Designing a minibinder against 8-oxo-dGTP diphosphatase

The binder covers a surface of gammaproteobacterial 8-oxo-dGTP diphosphatase made of loops, a few strand residues and the acidic side of a helix. The starting design, 63 residues long, meets it with two helices and an N-terminal loop. All structures and outcomes here are a structural model's predictions, plausible but never measured.

Target sequence: MPNTAPEPGYIAVAAAVIVDGTGRCLLSYRHSGQHQGDCWEFPGGKLEPGESAEQALRRELHEELGITAEIGPLLHQQQHRYSDKSVQLFFFQVERWRGEPTGREGQPLSWQHVAALKPEQFPAANRELVAQLQRAERSPSAARD

Starting binder: PPFSKEELKNRLARYMRMIPEARRKLMRAIRSGASKERIRYAQKRLRRIMENAENVAAAIARY

A model of the two together, with the target as the first chain:
Amino acid sequence: MPNTAPEPGYIAVAAAVIVDGTGRCLLSYRHSGQHQGDCWEFPGGKLEPGESAEQALRRELHEELGITAEIGPLLHQQQHRYSDKSVQLFFFQVERWRGEPTGREGQPLSWQHVAALKPEQFPAANRELVAQLQRAERSPSAARD
Amino acid sequence: PPFSKEELKNRLARYMRMIPEARRKLMRAIRSGASKERIRYAQKRLRRIMENAENVAAAIARY
């Protein structure tokens, strides 16, 4: 449980791999207004002061999707450095929730098969996670080796 | 992007319908004396819907 504390000097972000039990995960579309700035992403957001990553994720999923989620295990942790900031991302599995996910800010949502995800269609900080999820879904026995 | 120009136009119309509703929810929260946190959330939601509309309108204009 202490592994979800943010590193000093990093902006901490929590995001969810929300899965439906049929090999699909829930993605949220981000509009940027620039031709190549739009992308699908995992729902989530920044930690507020005093929040654990799990608390932040529960709050963000309620705000963005209108669901009360049970936060599952940490799947992946990633540090990413930009020229003006450093970000630490915590990716949690979410398998159970109450309510129906809706884009409460009007954002498009999509249930996409993990096997069909393409890492290049995600932000750079998410691409290792996407590749890991897709490899595991295509070859579960090989991924355990 | 996965959206055609027609799909973007439909999305813009959806955001434009959402703006008055988000504004009414914000005003209702203020008038009912809701908590600061609830009012801040309603303000944030309205701002994000308006930003999405602006971004989609800009994308349509490039077609």

Each round alters the reference, the best design so far, and is compared with it. Changes always name binder residues.

1. Binder R45, on helix 2, hydrogen-bonds to the backbone of target R104, despite their like charges. Is the R45E variant predicted to bind worse? Yes, far worse, so it is dropped. The model cannot place it reliably. Glutamate cannot donate that hydrogen bond, and it probably brings unwelcome negative charge near target E105.

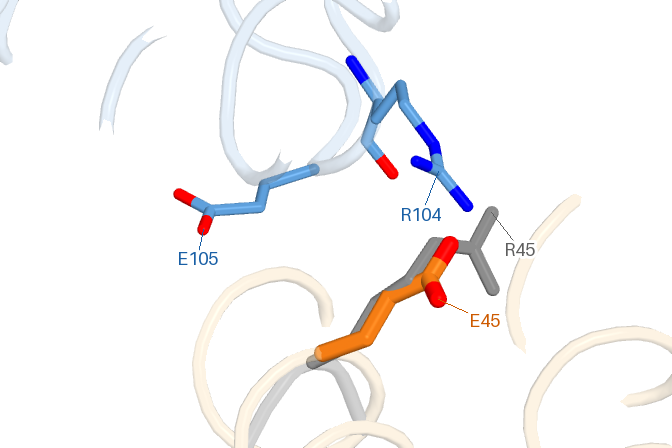
R45E, overlaid on the earlier pose beside target R104 and E105, with the old side chain gray, the new one orange and target residues blue. The close-ups each come from a single predicted structure, whose polar contacts are dashed; the discussion ignores those that don't recur across predictions.

2. Binder Y15, on helix 1, hydrogen-bonds to target H31 and the G106 backbone; R45 bonds to target R104, and R48 forms a salt bridge with target E105. Would Y15S+R45Y+R48E strengthen the predicted grip? No, it weakens it greatly and is discarded. No dependable pose emerges. Facing E105 with another acid is a likely cause, though all three changes disturb contacts.

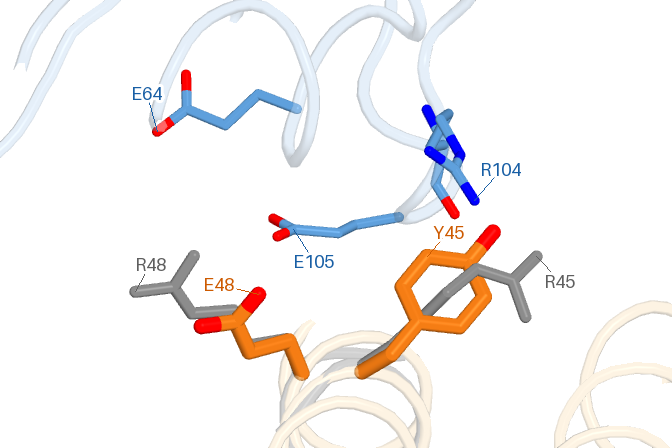
R48E and R45Y, overlaid on the earlier pose near target E64, R104 and E105.

3. Binder F3, in the N-terminal loop, rests against target Y29 and P108. On helix 2, V56 touches target H31 and A58 grazes target G33. F3T+V56L+A58L: keep or toss? Toss; predicted binding worsens. The pose becomes uncertain. Threonine may be too small to replace the aromatic ring, but the leucines could also contribute.

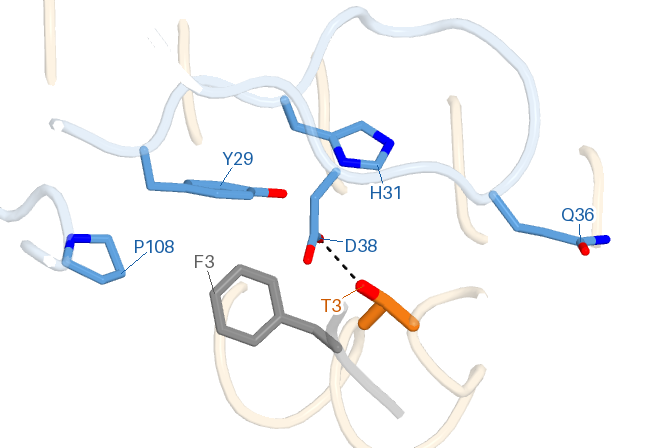
F3T, with target Y29, H31 and P108 among the residues drawn.

4. Binder R11, on helix 1, hydrogen-bonds to the backbone of target G106 and leans on P108. Is R11N expected to enhance affinity, reduce it or leave it alone? Enhance it, and this becomes the reference. N11 only brushes target H31 and P108, but binder R14 takes over the G106 bond, F3 reaches target W40, and R40 pairs with target E48. Binder R62 loses its bond to target G33. The shorter side chain may let its neighbours settle better.

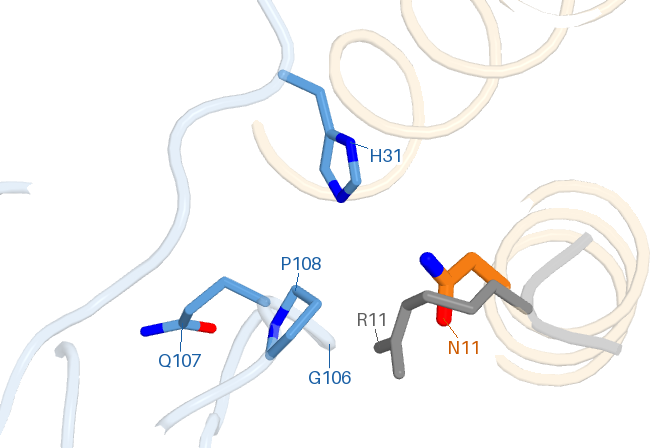
R11N beside target H31, G106, Q107 and P108.

5. Binder M18 and I49 both lie against target E105, with M18 also covering G106. Binder N52 touches target H31 and bonds to the E105 backbone, while R62 has no lasting partner. What is the predicted verdict on M18E+I49N+N52K+R62K? Strongly unfavorable, so the reference stands. The binder's placement is now unclear. Losing nonpolar contact around E105 while adding an acid there is a plausible cause, though no change is isolated.

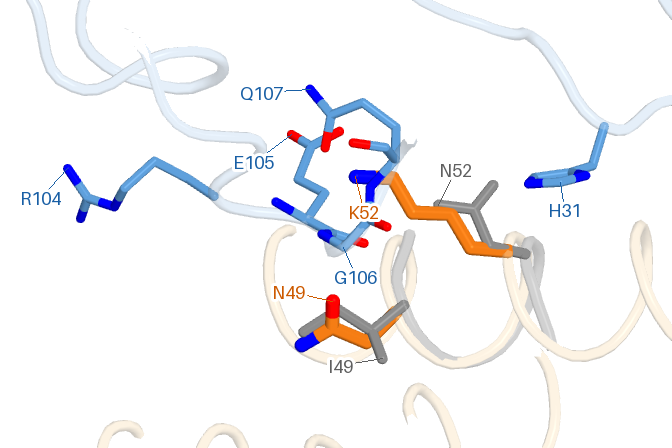
N52K and I49N, overlaid on the earlier pose near target H31 and R104 through Q107.

6. Binder P2 touches target Y29, and F3 sits against Y29, W40 and P108. Binder R48 pairs with target E105, and R62 remains unattached. Does P2Q+F3N+R48E+R62W make a better or a worse binder? A much worse one by prediction, and it is set aside. The model finds no trustworthy arrangement. Polar residues probably suit the aromatic patch poorly, and the charge facing E105 is again reversed.

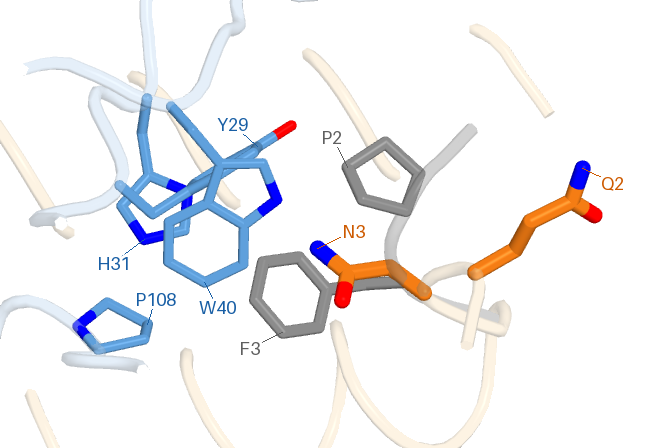
F3N and P2Q, overlaid on the earlier pose near target Y29, H31, W40 and P108.

7. Binder R14 bonds to the backbone of target G106, R48 pairs with target E105, and N55 bonds to the target H31 backbone while touching S32. Is R14M+R48K+N55D predicted to bind worse? Yes, worse, and it is not kept. K48 preserves the salt bridge, but M14 and D55 merely touch G106 and H31, and binder R40 loses target E48. The missing backbone bonds may explain the decline; aspartate lacks asparagine's hydrogen-bond donor.

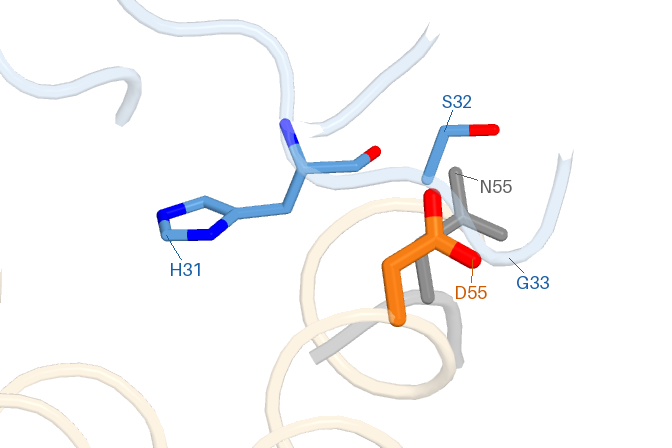
N55D beside target H31, S32 and G33.

8. Binder R48 lies along target E105 and forms a salt bridge with it. Would R48D tighten the modelled grip? No, it loosens it sharply and is rejected. No convincing pose remains. This lone change shows that the position matters, probably because aspartate replaces attraction with repulsion, as glutamate would in rounds 2 and 6.

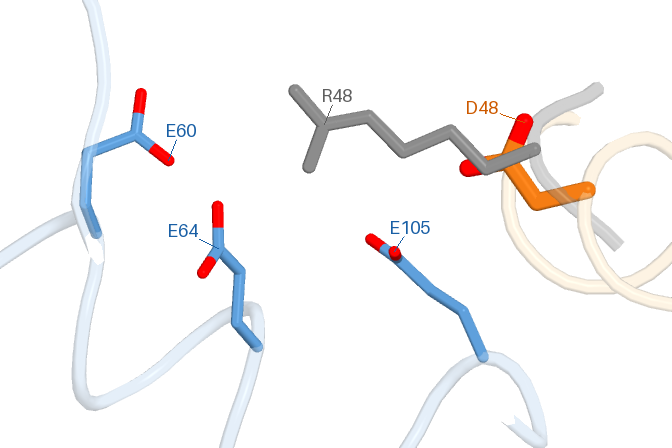
R48D with target E60, E64 and E105.

9. Binder I19, on helix 1, makes no consistent contact with the target. I19T: keep or toss? Either, since predicted binding is about the same; the reference retains I19. T19 also stays clear of the target, which likely explains the indifference, although binder R62 regains its bond to target G33.

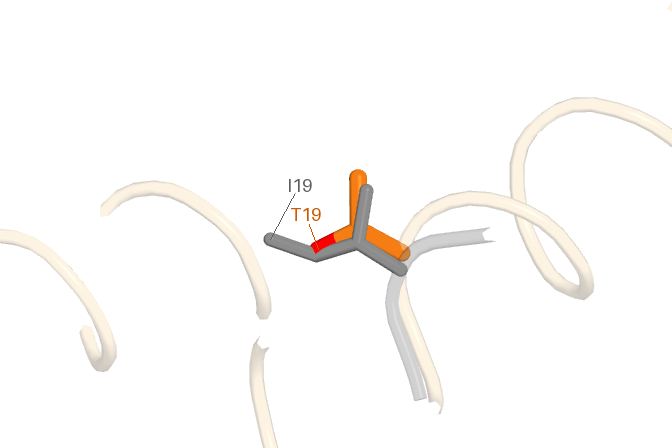
I19T, with no target residue near enough to draw.

10. Binder R14 and Y15 both bond to the backbone of target G106, and Y15 also to H31. Binder I49 touches target E105, while E37, on helix 2, has no regular partner. How should R14Q+Y15R+E37R+I49H be classified? As affinity-enhancing in the prediction, making it the reference. R15 bonds to the backbones of target E105 and G106 and touches Q107. Q14 only skims G106, H49 still meets E105, and R37 stays free. Binder N11 now bonds to G106, R45 pairs with E105, and K44 switches from target E60 to E48, while binder R40 and Y41 lose polar contacts. New backbone bonds and added positive charge may both help, but the credit cannot be divided.

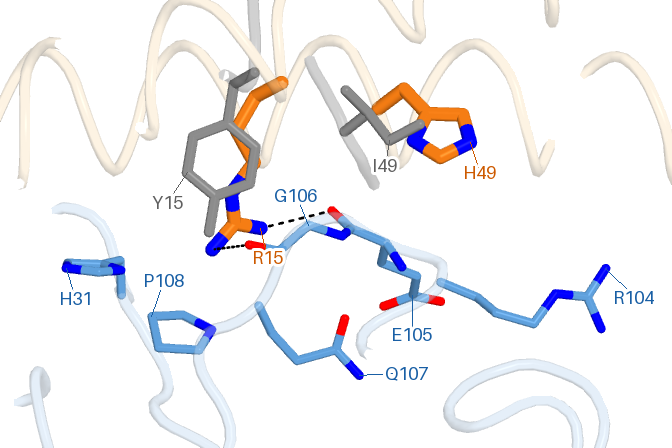
Y15R and I49H near target H31 and R104 through P108.

11. On helix 1, binder L8 grazes target H31, R15 bonds to the target E105 and G106 backbones, and M18 lies against both. Binder N55 bonds to the backbones of target H31 and G33. What is the computed verdict on L8F+R15V+M18R+N55Q? Unfavorable: weaker binding, so none is carried forward. The binder shifts. F8 reaches target Y29 and P108, and R18 bonds to the target G103 and R104 backbones, but V15 and Q55 make no hydrogen bonds. Binder V56 and R62 leave target H31 and H35. The new contacts apparently fail to repay the loosening along that loop.

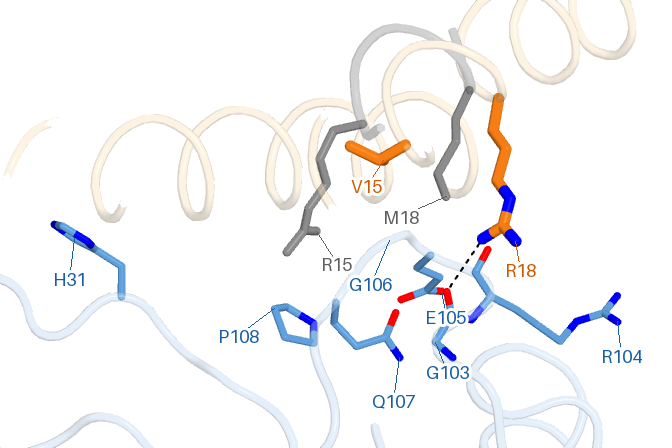
R15V and M18R near target H31 and G103 through P108.

12. Binder Q14 skims target G106, H49 touches target E105, and E54, on helix 2, has no steady partner. Does Q14M+H49I+E54K give a better or a worse binder? A better one, the model predicts, and it becomes the reference. M14 rests on G106, the restored I49 meets E105, and K54 remains free. Binder K44 returns to target E60, and R45 trades its E105 salt bridge for the R104 backbone. Nonpolar packing and one less acid may both help. M14 also appears in round 7, so its own contribution is uncertain.

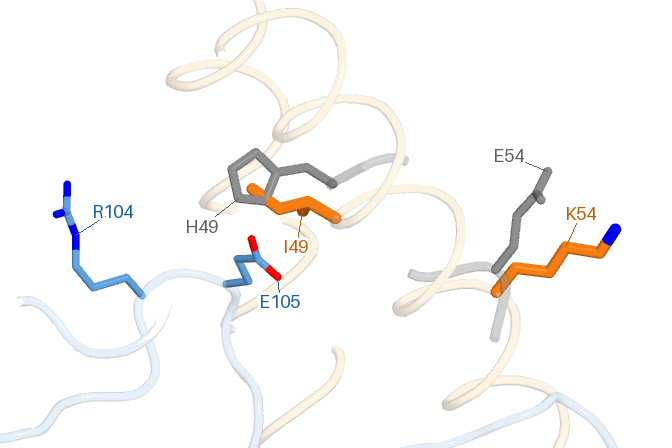
H49I and E54K with target R104 and E105.

13. Binder R37 lightly contacts target E48 and R59, and Y41 lies against target E63. Binder N55 bonds to the backbone of target H31, which V56 also touches. Is R37T+Y41H+N55Y+V56Q expected to bind worse? Yes, far worse, and it is discarded. H41 gains a hydrogen bond to E63 and Q56 still meets H31, but T37 loses contact and Y55 lacks the backbone bond. Binder N11 and M14 also leave target G106. Bulky tyrosine may unseat the binder, though this is not tested alone.

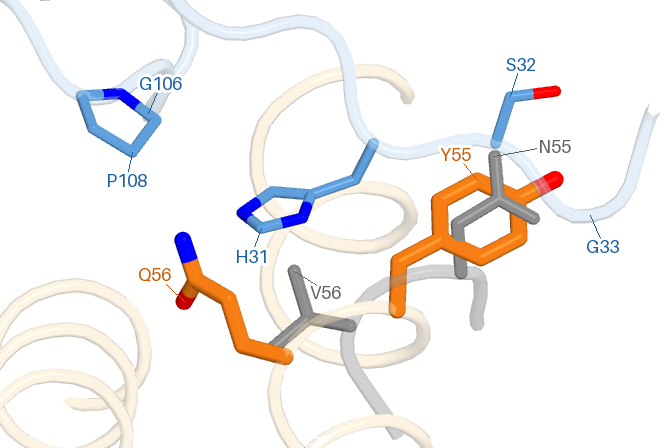
N55Y and V56Q near target H31, S32, G33, G106 and P108.

14. Binder R38, on helix 2, has no persistent target contact. Would R38K strengthen the predicted grip? No, it stays roughly where it was, and R38 is retained. K38 is equally detached and keeps the same charge, so the target probably sees little difference.

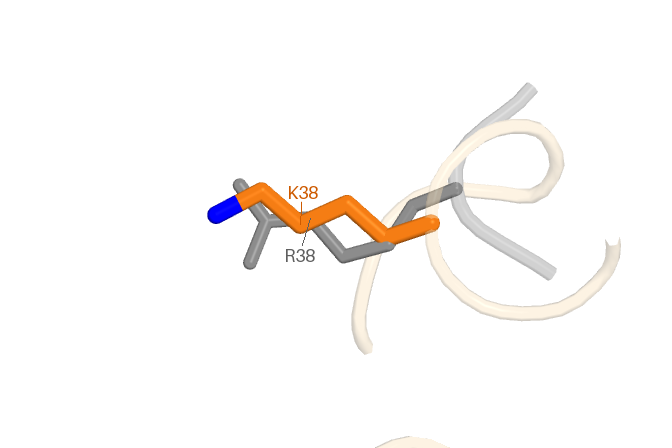
R38K, with no target residue close enough to show.

15. Binder R15 lies against target G106 and bonds to the backbones of E105 and G106. R15L: keep or toss? Keep; predicted binding improves, giving a new reference. L15 gives up both bonds but still covers G106, while binder Y41 and N52 recover hydrogen bonds to target R104 and the E105 backbone. Glycine leaves its backbone exposed, and leucine may fit over it in a way that lets helix 2 seat better.

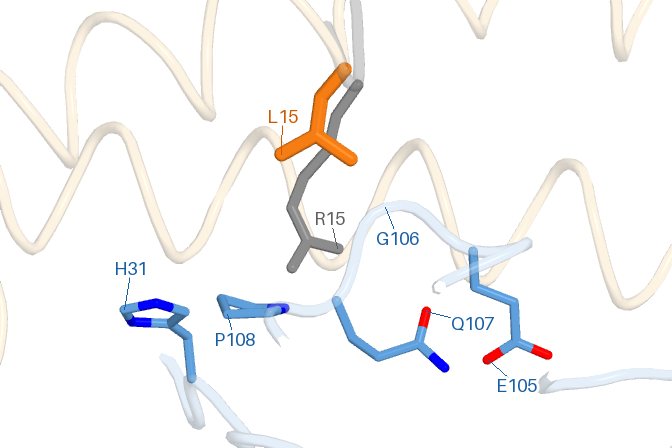
R15L beside target H31 and E105 through P108.

16. Binder L15 rests on target G106. Is L15V affinity-enhancing, affinity-reducing or neutral? Affinity-reducing in the model, so leucine stays. V15 still touches G106, and binder M18 gains contact with target R104, so the contacts do not explain the decline. Valine's shorter reach and lower helix propensity are possible reasons.

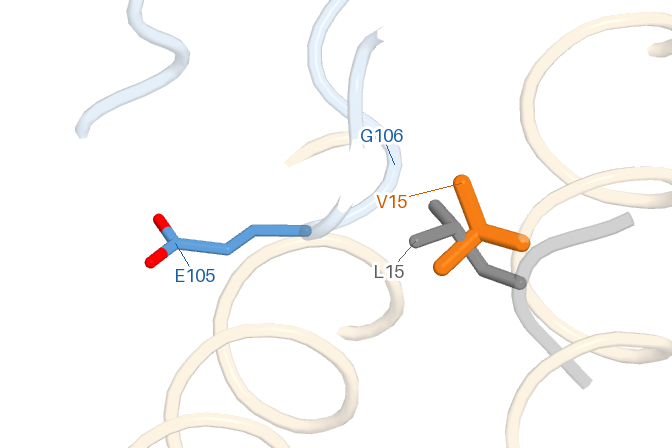
L15V beside target E105 and G106.

The best design comes from round 15. It carries R11N+R14M+Y15L+E37R+E54K, has a confidently modelled interface, and is predicted to bind far better than the start.

Final binder: PPFSKEELKNNLAMLMRMIPEARRKLMRAIRSGASKRRIRYAQKRLRRIMENAKNVAAAIARY

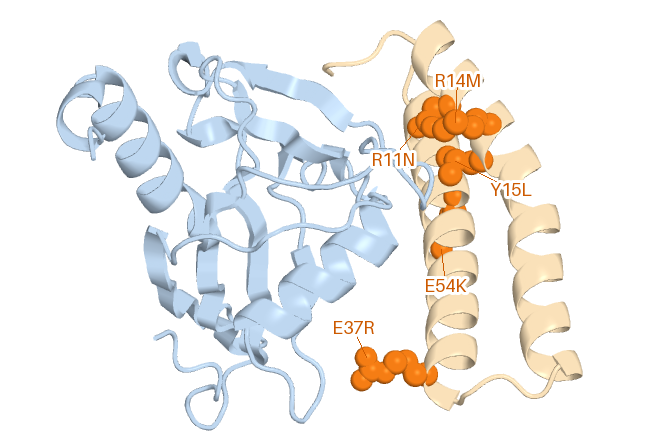
The final complex, with the target pale blue, the binder pale orange and side chains that differ from the start as orange spheres.

The predictions favor a binder that cradles the target's R104–G106 loop. Binder R48 pairs with E105, while R45, N52 and N11 hydrogen-bond to the loop's backbone. Nonpolar M14, L15, M18 and I49 cover E105 and G106. At position 15, leucine does better than arginine or valine, and at 11, asparagine does better than arginine.

Around that core, the favored design has aromatic F3 against target Y29, W40 and P108, and an amide at 55 for the backbones of target H31 and G33, although both positions are only ever changed alongside others. Basic binder residues meet the remaining acids: R37 pairs with target E48, K44 with E60 and E63, and R62 with D38. Positions 19 and 38 tolerate the changes tried. Above all, the predictions argue against acids at binder positions 45 and 48, and more tentatively against small polar residues at 3 or replacing N55.